Reading a minibinder's interface with citrate lyase acyl carrier protein

The surface this binder covers on citrate lyase acyl carrier protein is mostly helical. Small alanines lie among arginines, a lysine and a methionine, with a tryptophan near the chain's end and a short stretch of strand alongside.

Target sequence: MKITKVAVAGTLESSDVQVRVQPFDSLDIEINSSVAKQFGEQIEATVREVLAKLGITAAQVIVEDKGALDCVLQARVKAAAMRATDEAINWEAVL

Starting minibinder, 65 residues: QLLFRLKKEQEEAVEPDLAPSEIGDQVVVLAYDPKMFNLPNYKPLVMDKKTLGAFRVPREDLEEV

Folding the sequences together gives this model.
């Protein structure tokens, strides 16, 4: 999946996460979380796993985490990526 | 667990700059708790295939396709 435009998914509400995806020449992930010291590596690993599942190798991904569950984080990454591409969406890969 | 139709106008505020979902739209479940998914008060997180909006909907408002 090629990232061709800027898109955002999620909110900055408690127990949510906001994910911004935009075009980039390589993969760049920024995690901003109040629990980043304790969980930042786990949050990044989840983001990288979703991006790999979608076949995304070049994007800038900015994560503003407000205590989201792992499954919510995965869903918001998927949503932002799908809004940031011009390609047809493979809905089986989204699962 | 996959694909449903929206039976009711969604009541949760959509994310900004997205068109509202309509009754009959196909939605895909993106996030859910497997232990609670079939309970009537549980609200999985779904994505509308048409609008790409993501919102929580009670399972009772989803119809299997």
């Amino acid at each position: 999946m090629k990232i061709t435009k800027v898109a955002v998914a999620g909110t900055l509400e408690s127990s949510d996460v906001q994910v911004r995806v935009q075009p980039f020449d390589s993969l760049d992930i920024e995690i901003n979380s109040s629990v980043a010291k304790q969980f930042g590596e786990q949050i990044e690993a989840t983001v990288r796993e979703v991006l790999a599942k979608l076949g995304i190798t070049a994007a800038q991904v900015i994560v503003e985490d407000k205590g989201a569950l792992d499954c919510v984080l995965q869903a918001r990454v998927k949503a932002a990526a799908m809004r940031a591409t011009d390609e047809a969406i493979n809905w089986e890969a989204v699962l | 667990q996959l694909l449903f139709r929206l039976k009711k106008e969604q009541e949760e505020a959509v994310e900004p700059d997205l068109a509202p979902s309509e009754i009959g739209d196909q939605v895909v479940v993106l996030a859910y708790d497997p232990k609670m998914f079939n309970l009537p008060n549980y609200k999985p997180l779904v994505m509308d295939k048409k609008t790409l909006g993501a919102f929580r909907v009670p399972r009772e408002d989803l119809e299997e396709v």

At the outset, binder Leu30 and Leu45 rest on target Ala75, while binder Val28, Met47, Lys49 and Leu52 gather around target Trp91. Each variant carries one binder mutation and is compared with the current lead, the best design so far. All structures and effects come from computer predictions of the interface, not from measurement.

What does E15G do to a binder loop where Glu15 forms salt bridges with target Arg76 and Arg83, touches Ala9 and hydrogen-bonds to the Gly10 backbone?

Result: The mutation is predicted to be tolerated, and the starting design remains the lead. Gly15 makes no steady contact, while binder Leu18 settles against target Arg83 and binder Leu45 against target Arg76. These gains may compensate, or the polar links may be worth little in competition with water.

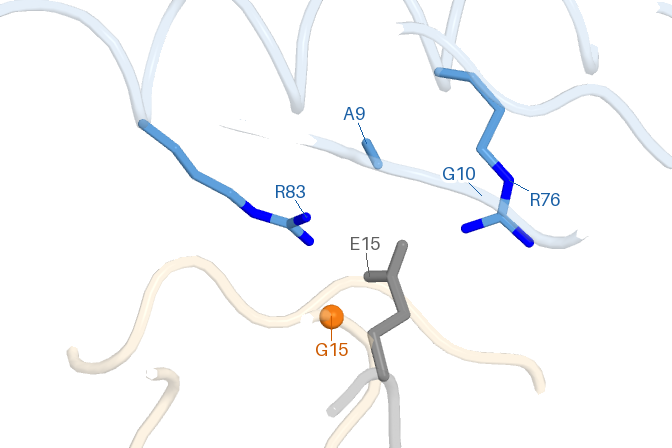
E15G, with the old side chain in gray, the new residue in orange, and target Ala9, Gly10, Arg76 and Arg83 in blue. Throughout, dashed lines are the polar contacts of just the one model drawn; some don't hold up in repeat predictions, and the text doesn't count them.

Binder Leu18, in the same loop, only grazes target Arg83. How does L18E fare?

Result: The modelled interaction is essentially unchanged, so the lead stays. Glu18 forms a salt bridge with that arginine, but the attraction may only repay the cost of taking water away from both charges.

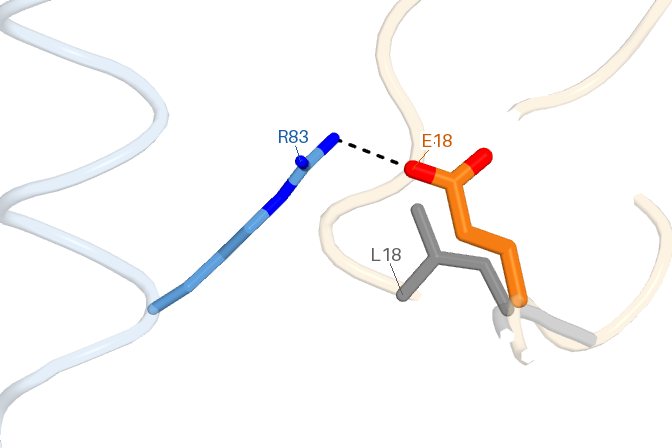
L18E beside target Arg83.

What if L18Y replaces that same glancing leucine with an aromatic ring?

Result: The modelled interaction gets much stronger, and this variant becomes the current lead. Tyr18 both lies against target Arg83 and hydrogen-bonds to it. A broad ring with a polar tip probably suits arginine's flat, charged end better than leucine or glutamate does.

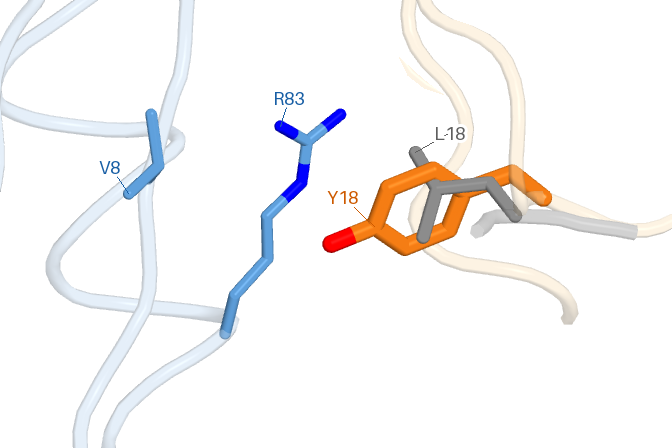
L18Y with target Val8 and Arg83.

In the current lead, binder Leu45 reaches from the third strand to brush target Ala75 and Arg76. Does L45I, a change of shape alone, matter?

Result: It is predicted to be advantageous, and the lead now carries L18Y + L45I. Ile45 nestles against target Val72, Ala75 and Arg76. Branching nearer the backbone seems to fit this helix face, and it also generally suits a strand.

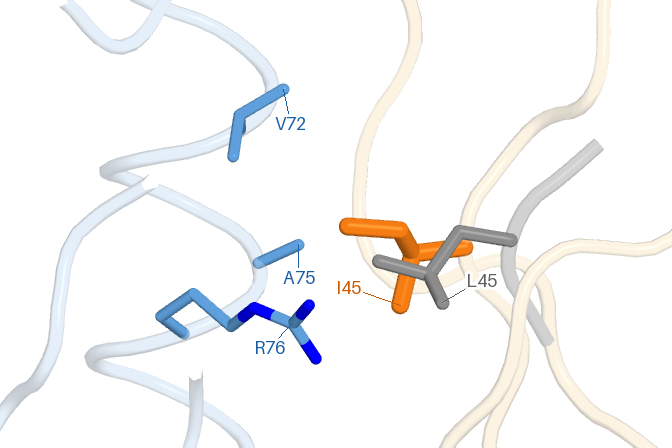
L45I facing target Val72, Ala75 and Arg76.

Binder Gly53, in the fourth strand, hardly meets target Arg83. What follows from G53K?

Result: The modelled interaction gets weaker, and glycine stays. Lys53 makes no firmer contact, and binder Glu15 loses its links to target Ala9, Gly10 and Arg76. A positive charge beside an arginine may be unwelcome, or the backbone here may need glycine's freedom.

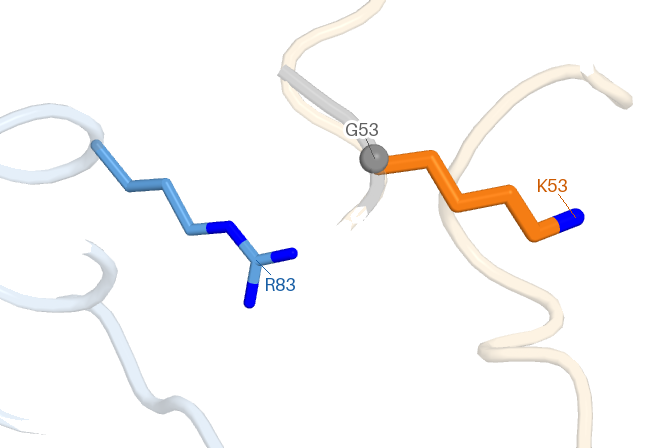
G53K near target Arg83.

Binder Leu30 sits in a loop, covering target Ala75 and Ala79 while its backbone hydrogen-bonds to target Lys78. What happens when L30A shortens it?

Result: This is predicted to be very damaging and is not kept. Ala30 holds the hydrogen bond and the Ala75 contact but no longer reaches Ala79. Leucine probably fills the space above the two small target residues, and new contacts elsewhere do not make up for it.

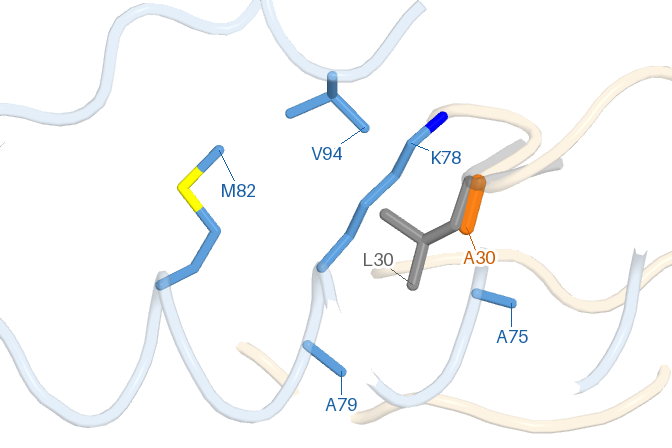
L30A among target Ala75, Lys78, Ala79, Met82 and Val94.

Binder Lys49 leans from a loop onto target Trp91. How does a ring do there, in K49Y?

Result: The modelled interaction weakens, leaving the lead as it is. Tyr49 still meets the tryptophan, but binder Leu52 loses target Ile89 and binder Glu15 loses target Ala9. The stiff, bulky ring may disturb its neighbors.

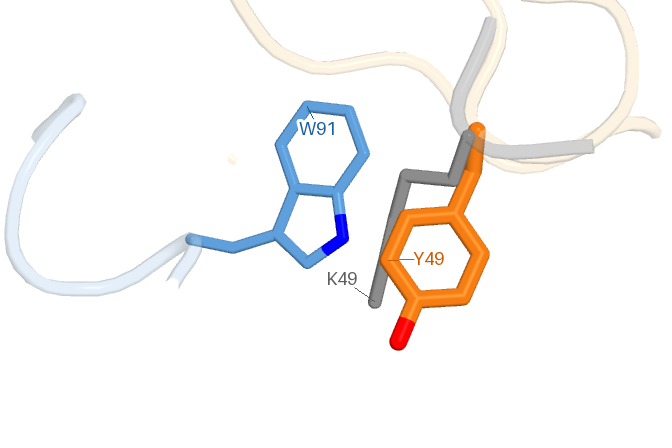
K49Y next to target Trp91.

What comes of I45F, which enlarges the binder side chain resting on target Val72, Ala75 and Arg76?

Result: The mutation is predicted to be damaging, so Ile45 stays. Phe45 misses Val72, and binder Leu30, Met47 and Leu52 lose touch with target Ala79, Arg83 and Ile89, respectively. This suggests that the ring props the surfaces apart.

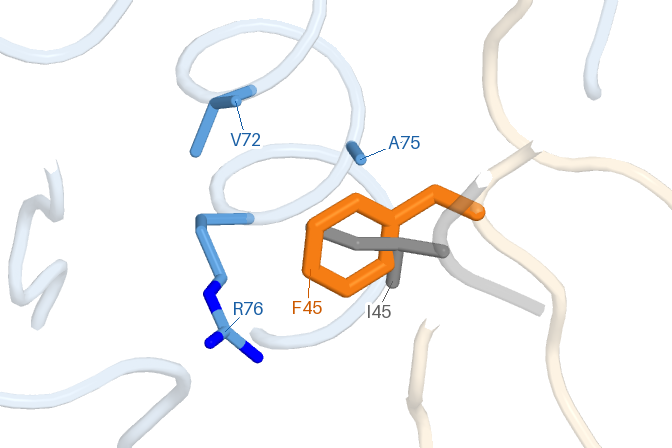
I45F with target Val72, Ala75 and Arg76.

Binder Val14 lies in a loop and has no lasting contact with the target. What does V14F change?

Result: The predicted strength is about the same, and the lead holds. Phe14 finds no steady partner either. Binder Glu15 lets go of target Ala9, Gly10 and Arg76, another sign that those links contribute little.

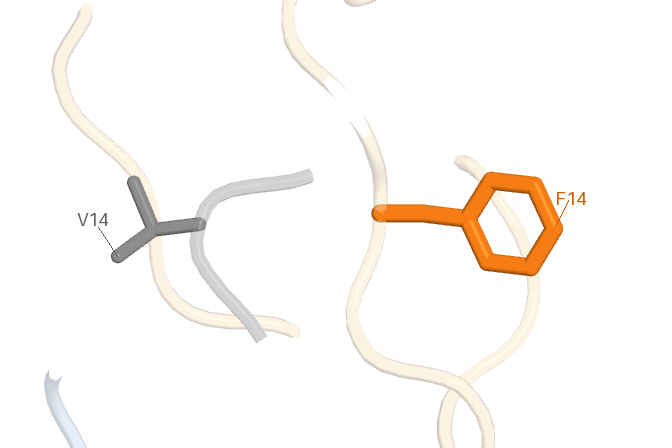
V14F, with the old binder laid onto the new pose and no target residue close enough to draw.

Binder Tyr32, also in a loop, skims target Cys71. What is the effect of removing its hydroxyl with Y32F?

Result: The modelled interaction gets weaker, and tyrosine is retained. Phe32 has no steady target contact, but so faint a loss does not readily explain the outcome.

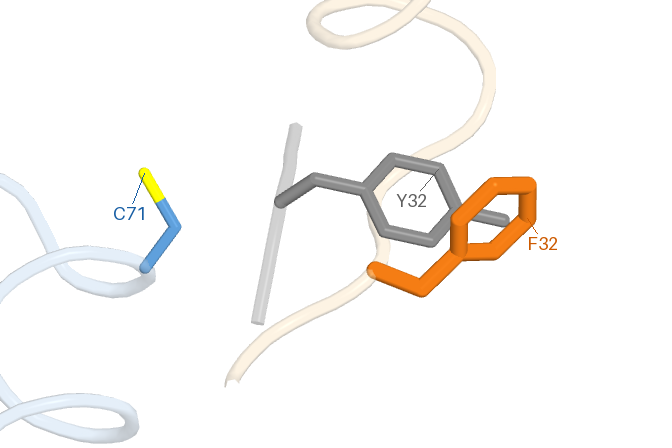
Y32F near target Cys71.

How does K49M fare, replacing binder Lys49 against target Trp91 with an uncharged chain?

Result: It is predicted to be tolerated, without displacing the lead. Met49 keeps the tryptophan contact, though binder Glu15 loses its salt bridge to target Arg76. Taken with K49Y, this suggests that a slim, flexible chain matters more here than charge.

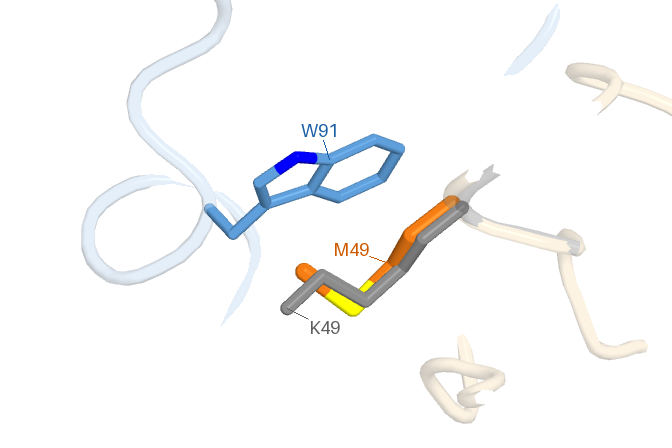
K49M beside target Trp91.

What if L30E puts an acid where binder Leu30 covers target Ala75 and Ala79, close to the positive Lys78?

Result: The modelled interaction becomes much weaker, and the variant is dropped. Glu30 keeps the backbone hydrogen bond and spreads over target Ala75, Lys78, Ala79, Met82 and Val94, while binder Glu15 and Leu52 lose some contacts. Burying a charge among mostly nonpolar groups probably costs more than the wider contact returns.

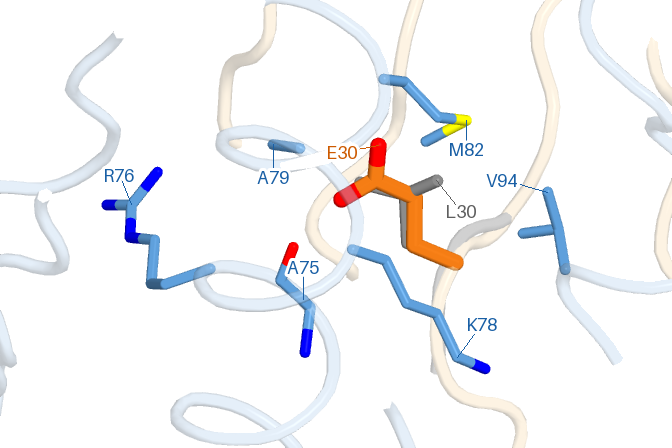
L30E amid target Ala75, Arg76, Lys78, Ala79, Met82 and Val94.

Binder Leu52, in the fourth strand, presses against target Arg83, Ile89 and Trp91, and its backbone hydrogen-bonds to that arginine. How does the site respond to L52D?

Result: The change is predicted to be severely damaging, so leucine remains. Asp52 preserves only the backbone bond. A short, charged side chain apparently cannot replace the nonpolar packing, even with an opposite charge nearby.

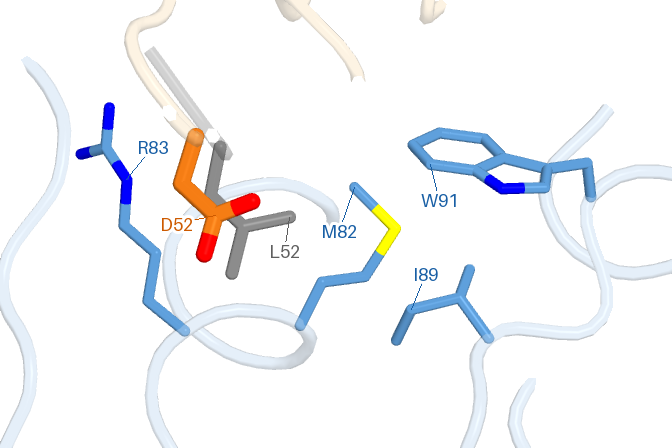
L52D with target Met82, Arg83, Ile89 and Trp91.

Binder Val28 meets target Trp91 from the second strand. What does the larger side chain of V28Y bring?

Result: A weaker modelled interaction leaves Val28 in place. Tyr28 still touches the tryptophan, but binder Tyr18 loses its hydrogen bond to target Arg83 and binder Leu52 parts from target Ile89. The added bulk may shift how the binder sits.

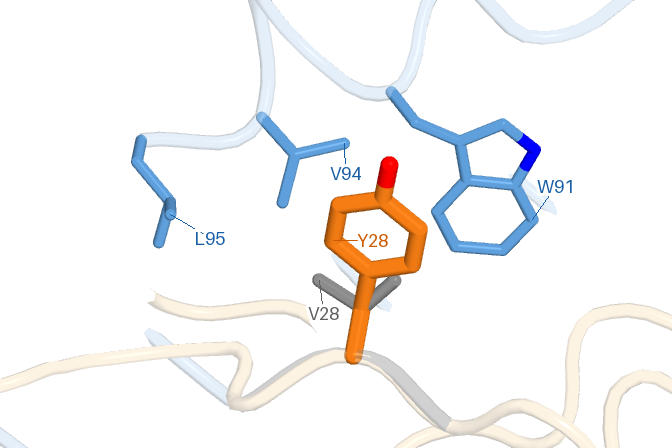
V28Y alongside target Trp91, Val94 and Leu95.

Binder Tyr18 lies against target Arg83 and hydrogen-bonds to it. With binder Ile45 now present, what does the reversal Y18L do?

Result: The modelled interaction gets weaker, and the lead keeps tyrosine. Leu18 scarcely reaches the arginine. Contacts rearrange elsewhere, including new hydrogen bonds from binder Ala54 and Arg56 to target Arg76 and Ser15, respectively, but these seem not to replace the ring and its hydroxyl.

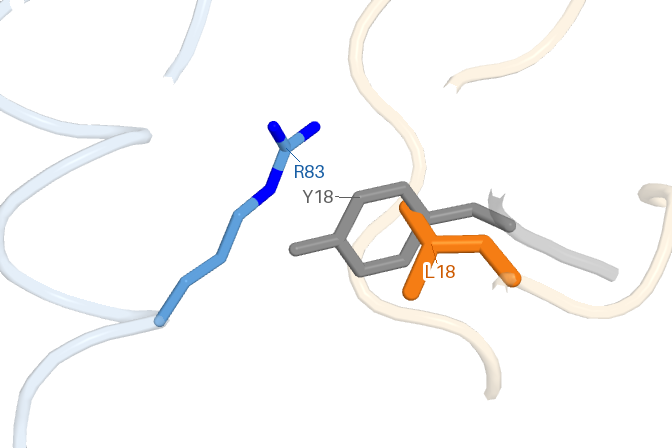
Y18L next to target Arg83.

What happens when L30S sets a small polar group where binder Leu30 spans target Ala75 and Ala79?

Result: It is predicted to be highly damaging, and the lead is unchanged. Ser30 retains just the backbone bond to target Lys78, and binder Glu15 and Tyr18 lose contacts too. Serine is probably too short and too polar to cover the alanines.

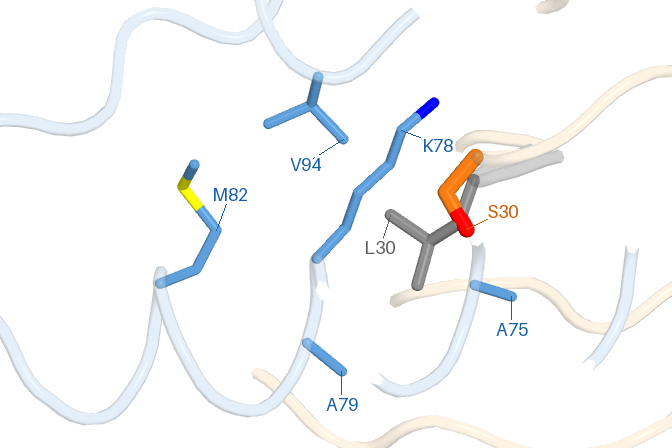
L30S facing target Ala75, Lys78, Ala79, Met82 and Val94.

How does L30K do, exchanging that leucine over target Ala75 and Ala79 for a long chain with a positive tip?

Result: The modelled interaction is far weaker, and Leu30 stays. The prediction cannot place this binder reliably, so its contacts cannot be read. A buried charge or repulsion from target Lys78 is plausible, but remains a guess.

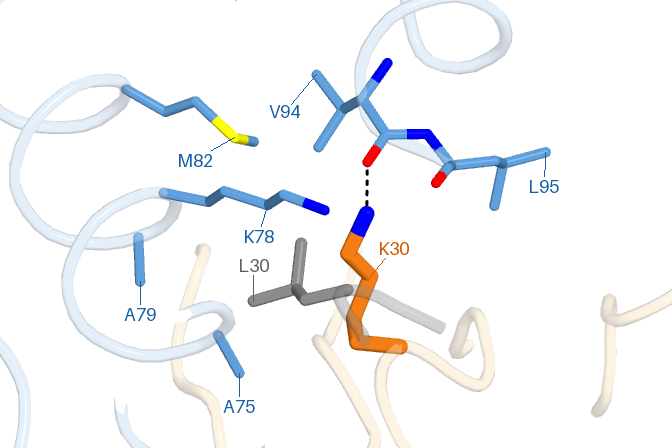
L30K with target Ala75, Lys78, Ala79, Met82, Val94 and Leu95.

The best design overall is L18Y + L45I. Its modelled interaction is much stronger than that of the starting design, and its interface is predicted with confidence.

Final sequence: QLLFRLKKEQEEAVEPDYAPSEIGDQVVVLAYDPKMFNLPNYKPIVMDKKTLGAFRVPREDLEEV

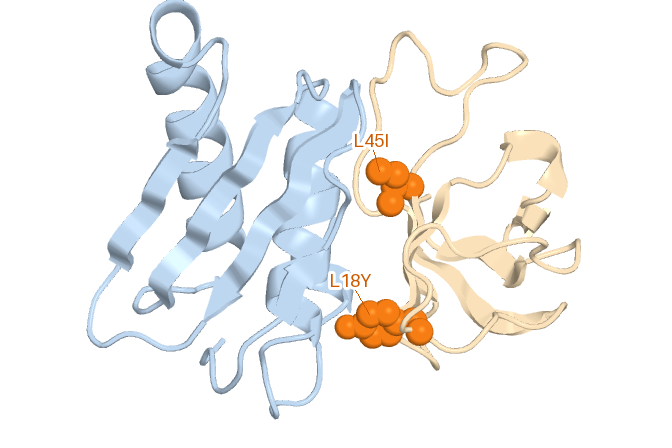
The whole final complex, with the target in pale blue, the binder in pale orange, and binder Tyr18 and Ile45 as orange spheres.

For this target, the predictions favor closely fitted nonpolar side chains: binder Leu30 over target Ala75 and Ala79, binder Ile45 against target Val72, Ala75 and Arg76, and binder Leu52 among target Arg83, Ile89 and Trp91. Binder Met47 also lies in this core, though no variant tests it. At binder position 18, they favor a tyrosine that both covers and hydrogen-bonds to target Arg83. Around target Trp91, they prefer compact valine at binder position 28 and flexible lysine or methionine at 49. Binder Gly53 and Tyr32 are worth keeping for less clear reasons, while positions 14 and 15 tolerate the changes tried.

The predictions disfavor small or charged residues at binder position 30, aspartate at 52, lysine at 53 and aromatic bulk at 28, 45 or 49. Despite the positive charges on this surface, they reward a good fit more than an added salt bridge.